# Side-chain choices for a nanobody against a bacterial phosphatase domain

This site asks a binder to satisfy several acidic side chains and exposed backbone groups while covering the nonpolar surfaces between them. Polar groups are costly to pull out of water unless they find new partners, so charge and shape have to fit together.

The target was a bacterial phosphotyrosine protein phosphatase I domain-containing protein. All structures and binding changes here were computed by a model, and none was measured.

Target sequence: MTKVLFLCSKNKLRSPTAESIFSNVEGWEVYSAGISNDAEVHVSLEDIEWADYIFVMEKAHKKKLSSKFASAINSQPVISLDIPDSYEYMNKELIKMLKDKVPSLVR

Starting nanobody: QLQLVESGGGLVQAGGSMRLSCAASGFIDIFSMGWHRQAPGKQRELVAKIRKERPVYDDSVKGRFTISRDNTKNTVYLQMNSLKVEDTAVYYCAAKAYDGGLLTDYWGQGTQVTVSS

Structure prediction before any mutation:
């Protein structure tokens, strides 16, 4: 099982959309969380250690994650998808961007 | 529209146990479920919530309360052990679910839990 973690700031729109559409991928185990302290599900050390791949939505998320969780990030890649906070849950344009960007980055 | 129906409240002796249930019905994409409580004269506060088998508890109930969810029935449970008088409150089932493209809060009508010394 490839373990894939999707992070955005609040875990309301972008990362839950990613989780929903990629949970159907055979051989993947997918989870989402938020980096902000007031996120719906705040990311934990356990979540980061669990992941084989960590996707964030913005470069600022990657910087914040690195500063808060450096000890839990070993060899797993942390990749920014560069997807702005402009989309509602399951928005078709958001889904297209995620499907275009994510699969080729997971080996 | 999502509807939440609580059951299981009532009167219990301090040190005792009680189990609350909440069933969700309606066609809606449920993100998380949980319990809040409101004691007289106080604000409603989180007790416990759960998403994908990952619970979060308020510090005042850790080790005493256990939240669980049966996703096949869209039902959440709160097992309350070692109850204290300060646990006396109206307990509300809560859910966060997507209504269209937005995450929306839903509440039950509440059930009274009274802990007597």
């Amino acid at each position: 099982m490839t373990k894939v973690l999707f992070l955005c700031s609040k875990n309301k729109l972008r990362s839950p959309t990613a989780e929903s559409i990629f949970s159907n991928v055979e051989g993947w185990e997918v989870y989402s969380a938020g980096i902000s302290n007031d996120a719906e599900v705040h990311v934990s050390l356990e979540d980061i250690e669990w992941a084989d791949y960590i996707f964030v939505m913005e470069k600022a998320h990657k910087k914040k994650l690195s500063s808060k969780f450096a000890s839990a990030i070993n060899s797993q890649p942390v990749i920014s998808l560069d997807i702005p906070d402009s989309y509602e849950y399951m928005n078709k344009e958001l889904i297209k961007m995620l499907k275009d960007k994510v699969p080729s980055l997971v080996r | 529209q999502l509807q939440l129906v609580e059951s299981g409240g009532g009167l219990v002796q301090a040190g005792g146990s009680m189990r609350l249930s909440c069933a969700a019905s309606g066609f809606i994409d449920i993100f998380s479920m949980g319990w809040h409580r409101q004691a007289p004269g106080k604000q409603r506060e989180l007790v416990a919530k759960i998403r994908k088998e990952r619970p979060v508890y308020d510090d005042s109930v850790k080790g005493r309360f256990t939240i669980s969810r049966d996703n096949t029935k869209n039902t959440v449970y709160l097992q309350m052990n070692s109850l204290k008088v300060e646990d006396t409150a109206v307990y509300y089932c809560a859910a966060k679910a997507y209504d269209g493209g937005l995450l929306t809060d839903y509440w039950g009508q509440g059930t009274q839990v009274t802990v007597s010394s």

Numbering runs sequentially along each chain, with no antibody scheme. Each variant was built on and compared with the working design, meaning the best nanobody so far.

## 1. Y98F

In the nanobody's CDR3, Tyr98 hydrogen-bonded to the backbone of target Lys12 and lay against target Tyr89. With phenylalanine there, the variant scored below the starting design. It had no reliable pose, but the missing hydroxyl is the likely cause, since a bare ring cannot make that hydrogen bond.

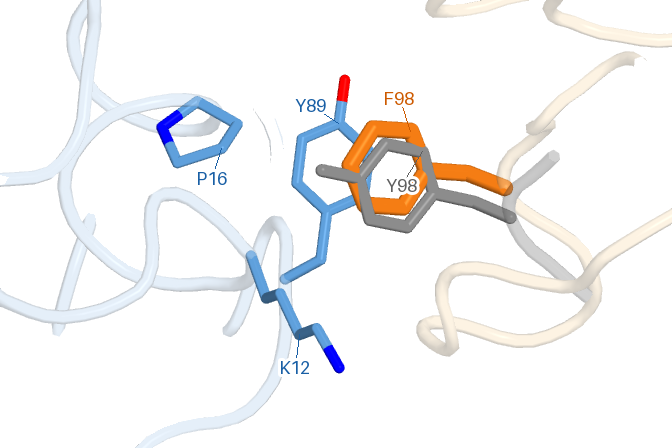
Y98F is shown with the old side chain in gray, the new one in orange, and target Lys12, Pro16 and Tyr89 in blue. Each close-up shows one of several predicted models, with close polar atoms joined by dashes; some don't hold up in repeat predictions, and the text doesn't count them.

## 2. G101E

Glutamate replaced CDR3 Gly101, which shared a backbone-to-backbone hydrogen bond with target Tyr89. Predicted binding was weaker. The model could not place this variant confidently. A side chain may have strained the loop, or its charge may have repelled target Glu88.

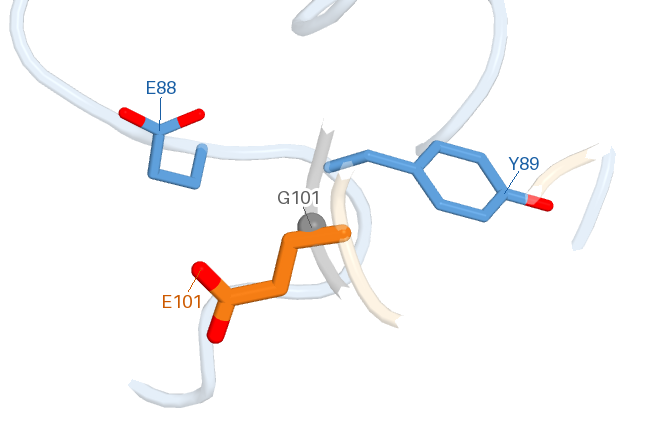
G101E is shown with target Glu88 and Tyr89.

## 3. Y98M

Nanobody Tyr98, the partner of target Lys12 and Tyr89, became methionine. This variant ranked far lower than the working design, and its contacts were uncertain. A flexible thioether probably replaces neither the hydroxyl nor the flat ring.

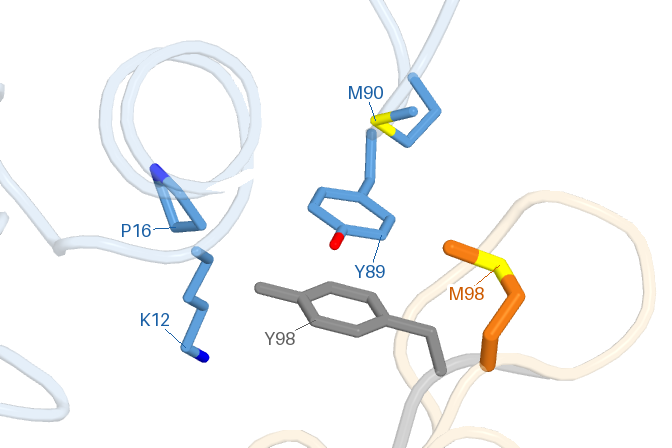
Y98M appears beside target Lys12, Pro16, Tyr89 and Met90.

## 4. Y98L

Leucine was next in place of the tyrosine that reached target Lys12 and Tyr89. The modelled interface deteriorated sharply, with no dependable pose. Set beside the milder loss with phenylalanine, this suggests that aromatic shape matters beyond simple hydrophobicity.

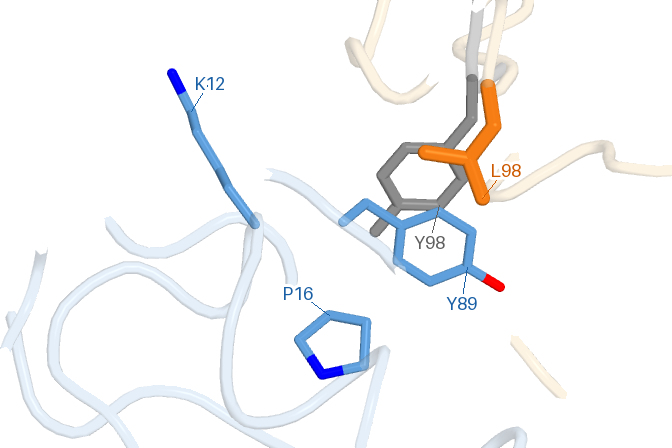
Y98L is laid onto the working design's pose near target Lys12, Pro16 and Tyr89.

## 5. K96D

CDR3 Lys96 rested against target Glu40 and formed a salt bridge with it. Aspartate in its place made the nanobody much less likely to bind, by the model. No trustworthy geometry emerged, but reversing the charge would be expected to turn attraction into repulsion.

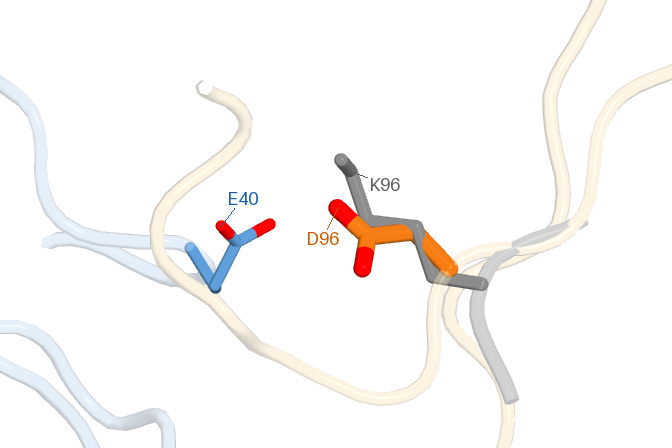
K96D is overlaid on the working design's pose beside target Glu40.

## 6. Y98I

This edit put isoleucine where nanobody Tyr98 met the target's Lys12 backbone and Tyr89. It scored far below the working design, and its placement was unresolved. Isoleucine branches close to the backbone and probably lacks the reach and flat face needed here.

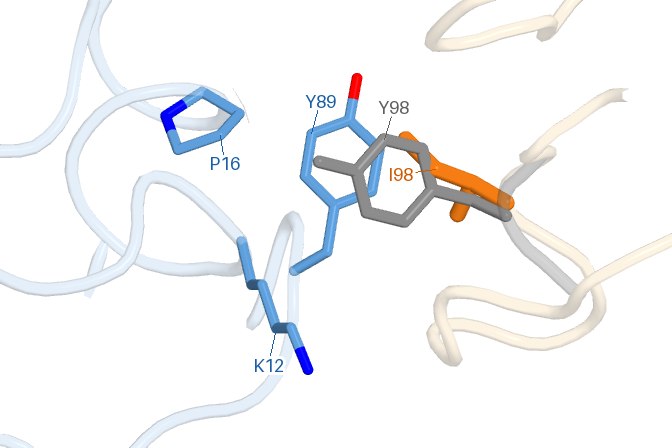
Y98I is set onto the working design's pose with target Lys12, Pro16 and Tyr89.

## 7. K96S

Small, neutral serine replaced the nanobody lysine paired with target Glu40. Predicted binding was much weaker, and the model settled on no convincing arrangement. Because serine adds no negative charge, losing lysine's charge and reach could explain both results at this position.

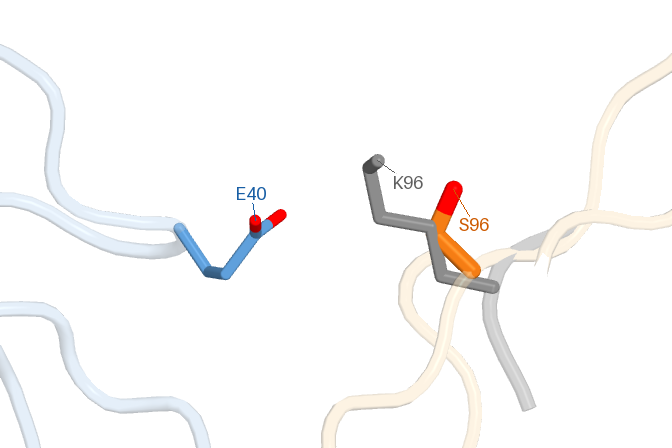
K96S is superimposed on the working design's pose next to target Glu40.

## 8. K52P

In CDR2, Lys52 formed a salt bridge with target Glu19 and touched target Tyr31. The proline variant ranked much lower. Its contacts could not be assigned with confidence. Proline removes the charge and restricts the backbone, and either effect could be responsible.

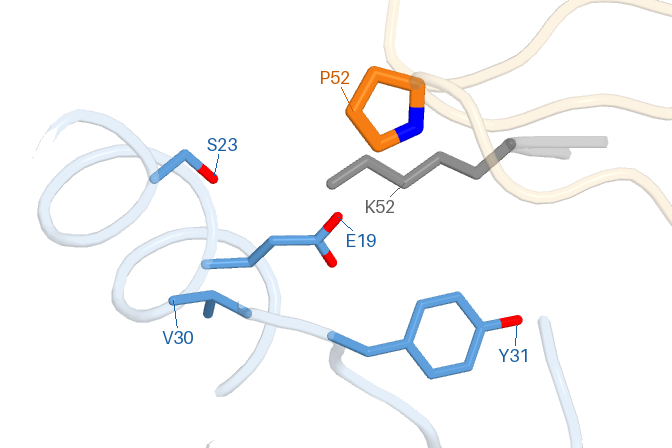
K52P is shown with target Glu19, Ser23, Val30 and Tyr31.

## 9. L103E

CDR3 Leu103, which lay against target Lys12 and Glu40, became glutamate. The modelled interface deteriorated, leaving the starting nanobody as the working design. The pose was uncertain, but any attraction to target Lys12 may have been outweighed by lost nonpolar contact and repulsion from target Glu40.

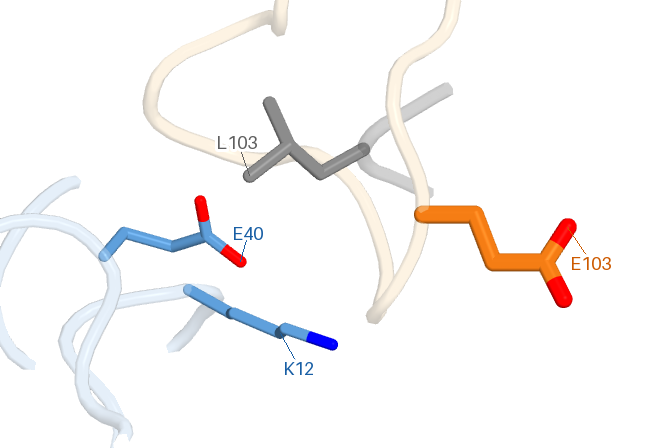
L103E is laid onto the working design's pose with target Lys12 and Glu40.

## 10. V56Y

Tyrosine replaced CDR2 Val56, which had no consistent contact with the target. The variant scored far above the start and became the working design.

The new Tyr56 hydrogen-bonded to target Tyr31 and leaned on target Val41. Elsewhere, nanobody Phe31 gained contact with target Asn11. The larger side chain probably spanned a gap that valine could not, although this edit alone did not separate the ring's contribution from the hydroxyl's.

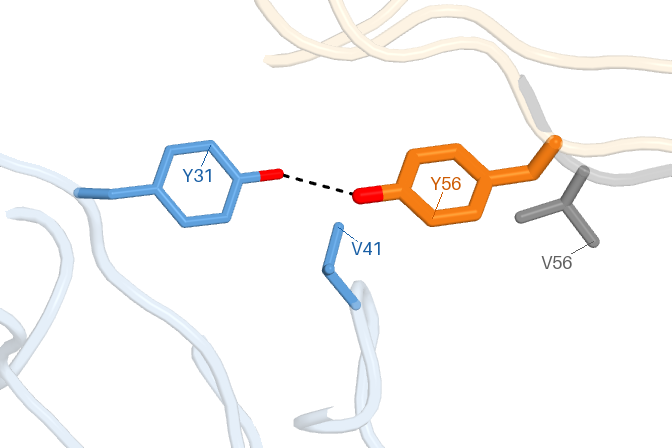
V56Y appears with target Tyr31 and Val41.

## 11. F31I

With Tyr56 carried forward, CDR1 Phe31 touched target Asn11, Pro16 and Glu40. Changing it to isoleucine made predicted binding far weaker and left no reliable pose. Aromatic rings often sit well against proline, and a shorter, branched side chain may have covered this patch poorly.

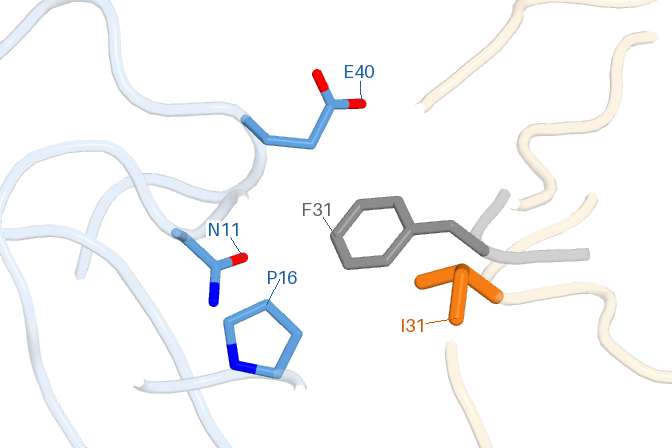
F31I is shown beside target Asn11, Pro16 and Glu40.

## 12. Y98L

Leucine was tried at position 98 in the Tyr56 background, where the tyrosine still engaged the target's Lys12 backbone and Tyr89. The variant ranked far lower, again without a dependable placement. The added CDR2 contacts apparently could not compensate for losing this CDR3 side chain.

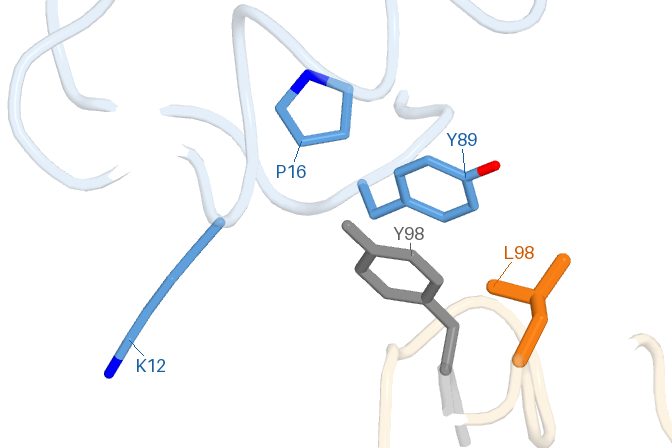
Y98L is overlaid on the working design's pose with target Lys12, Pro16 and Tyr89.

## 13. K49N

Asparagine replaced CDR2 Lys49, which hydrogen-bonded to the backbone of target Glu40. By the model, this nanobody was far less likely to bind. Its Asn49 made no lasting target contact, and its Tyr56 lost contact with target Val41. Asparagine can donate hydrogen bonds, but it was probably too short here, and it also lacks lysine's charge.

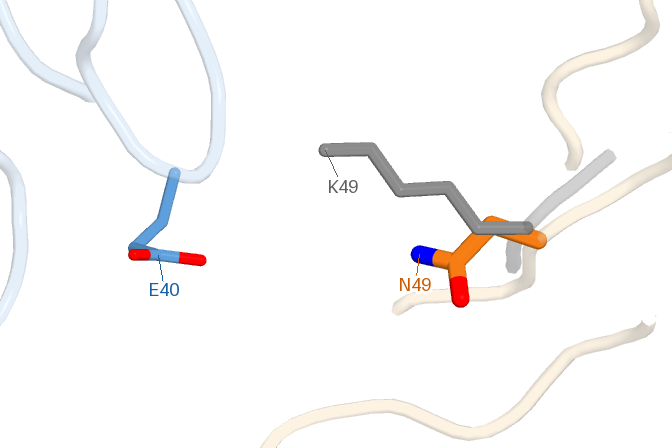
K49N appears with target Glu40.

## 14. Y98F

This edit removed the hydroxyl from nanobody Tyr98, the partner of target Lys12 and Tyr89, now with Tyr56 present. The result scored far below the working design and had no well-defined pose. Loss of the backbone hydrogen bond remains the likely reason, though the contacts do not explain why the penalty was larger this time.

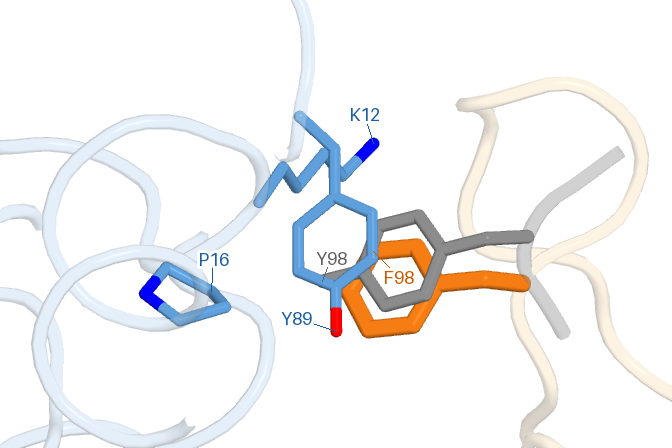
Y98F is shown near target Lys12, Pro16 and Tyr89.

## 15. Y56F

Nanobody Tyr56, which hydrogen-bonded to target Tyr31 and touched target Val41, became phenylalanine. The modelled interface improved, and this variant became the working design.

Phe56 kept the contact with target Val41 without the hydrogen bond, while nanobody Lys52 stopped touching target Tyr31. The ring therefore seems to account for the advantage over valine. The hydroxyl's bond may not have repaid the cost of taking it out of water.

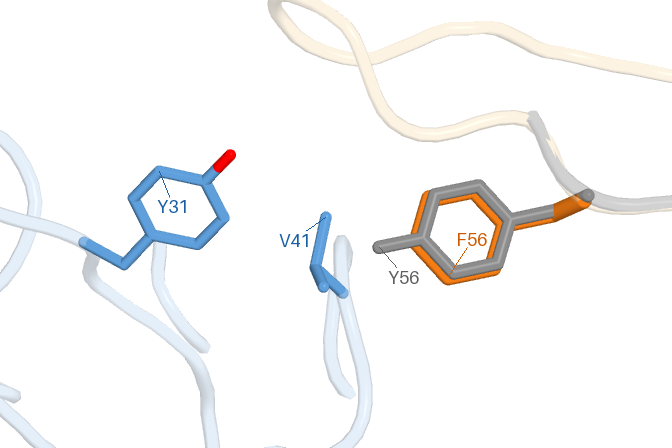
Y56F is shown with target Tyr31 and Val41.

## 16. R51A

CDR2 Arg51 formed a salt bridge with target Glu19 and lay along target Val41. With alanine there, predicted binding was much weaker than for the Phe56 working design.

Ala51 only grazed target Val41, and nanobody Phe31 lost contact with target Pro16. Nanobody Lys52 regained target Tyr31 and formed hydrogen bonds to the backbone and side chain of target Ser32. Those additions apparently could not replace arginine's charge and long contact surface.

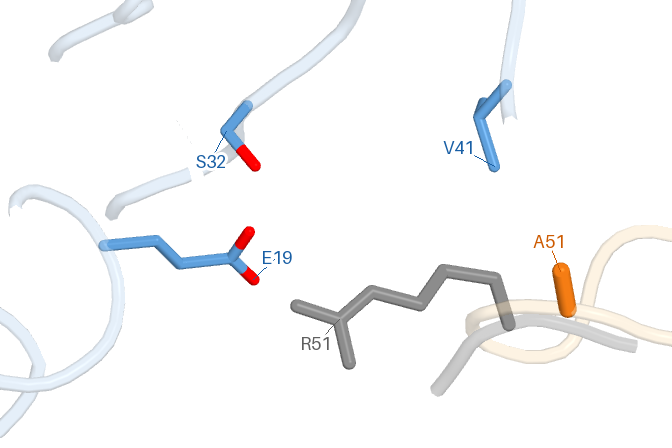
R51A appears with target Glu19, Ser32 and Val41.

## The best design and what the target wants

The best design was variant 15, which differed from the start only by V56F. It ranked far higher than the start, and its interface was predicted with moderate confidence.

Final nanobody: QLQLVESGGGLVQAGGSMRLSCAASGFIDIFSMGWHRQAPGKQRELVAKIRKERPFYDDSVKGRFTISRDNTKNTVYLQMNSLKVEDTAVYYCAAKAYDGGLLTDYWGQGTQVTVSS

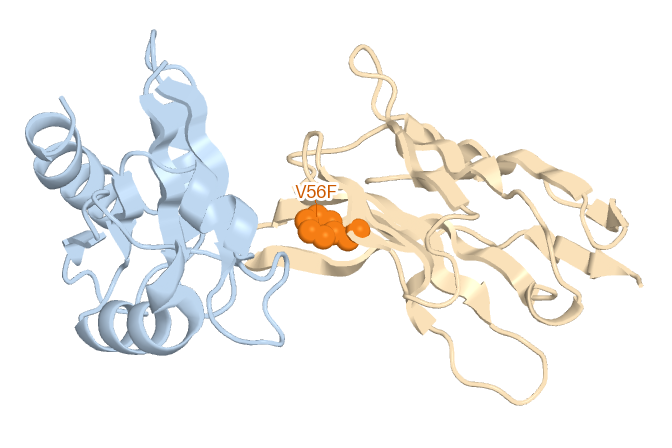
The final complex is shown with the target in pale blue, the nanobody in pale orange, and the V56F side chain as orange spheres.

The predictions favor long, positively charged side chains facing the target's acidic residues. Nanobody Arg51 and Lys52 paired with target Glu19, while nanobody Lys96 and Lys49 engaged the side chain and backbone of target Glu40, respectively. Nanobody Arg54 also paired with target Asp47, and nanobody Asp29 and Leu102 contacted target Tyr89 and Glu88, but these positions were never varied.

The predictions also favor aromatic rings at nanobody positions 31, 56 and 98, with the hydroxyl judged separately at each site. Phenylalanine suited position 31 against target Pro16 and position 56 against target Val41. Position 98, which reached the backbone of target Lys12, preferred tyrosine to every alternative tried.

By the model, the edits to avoid are shortening or reversing the basic side chains, replacing the rings with aliphatic groups, and putting glutamate in place of nanobody Gly101 or Leu103.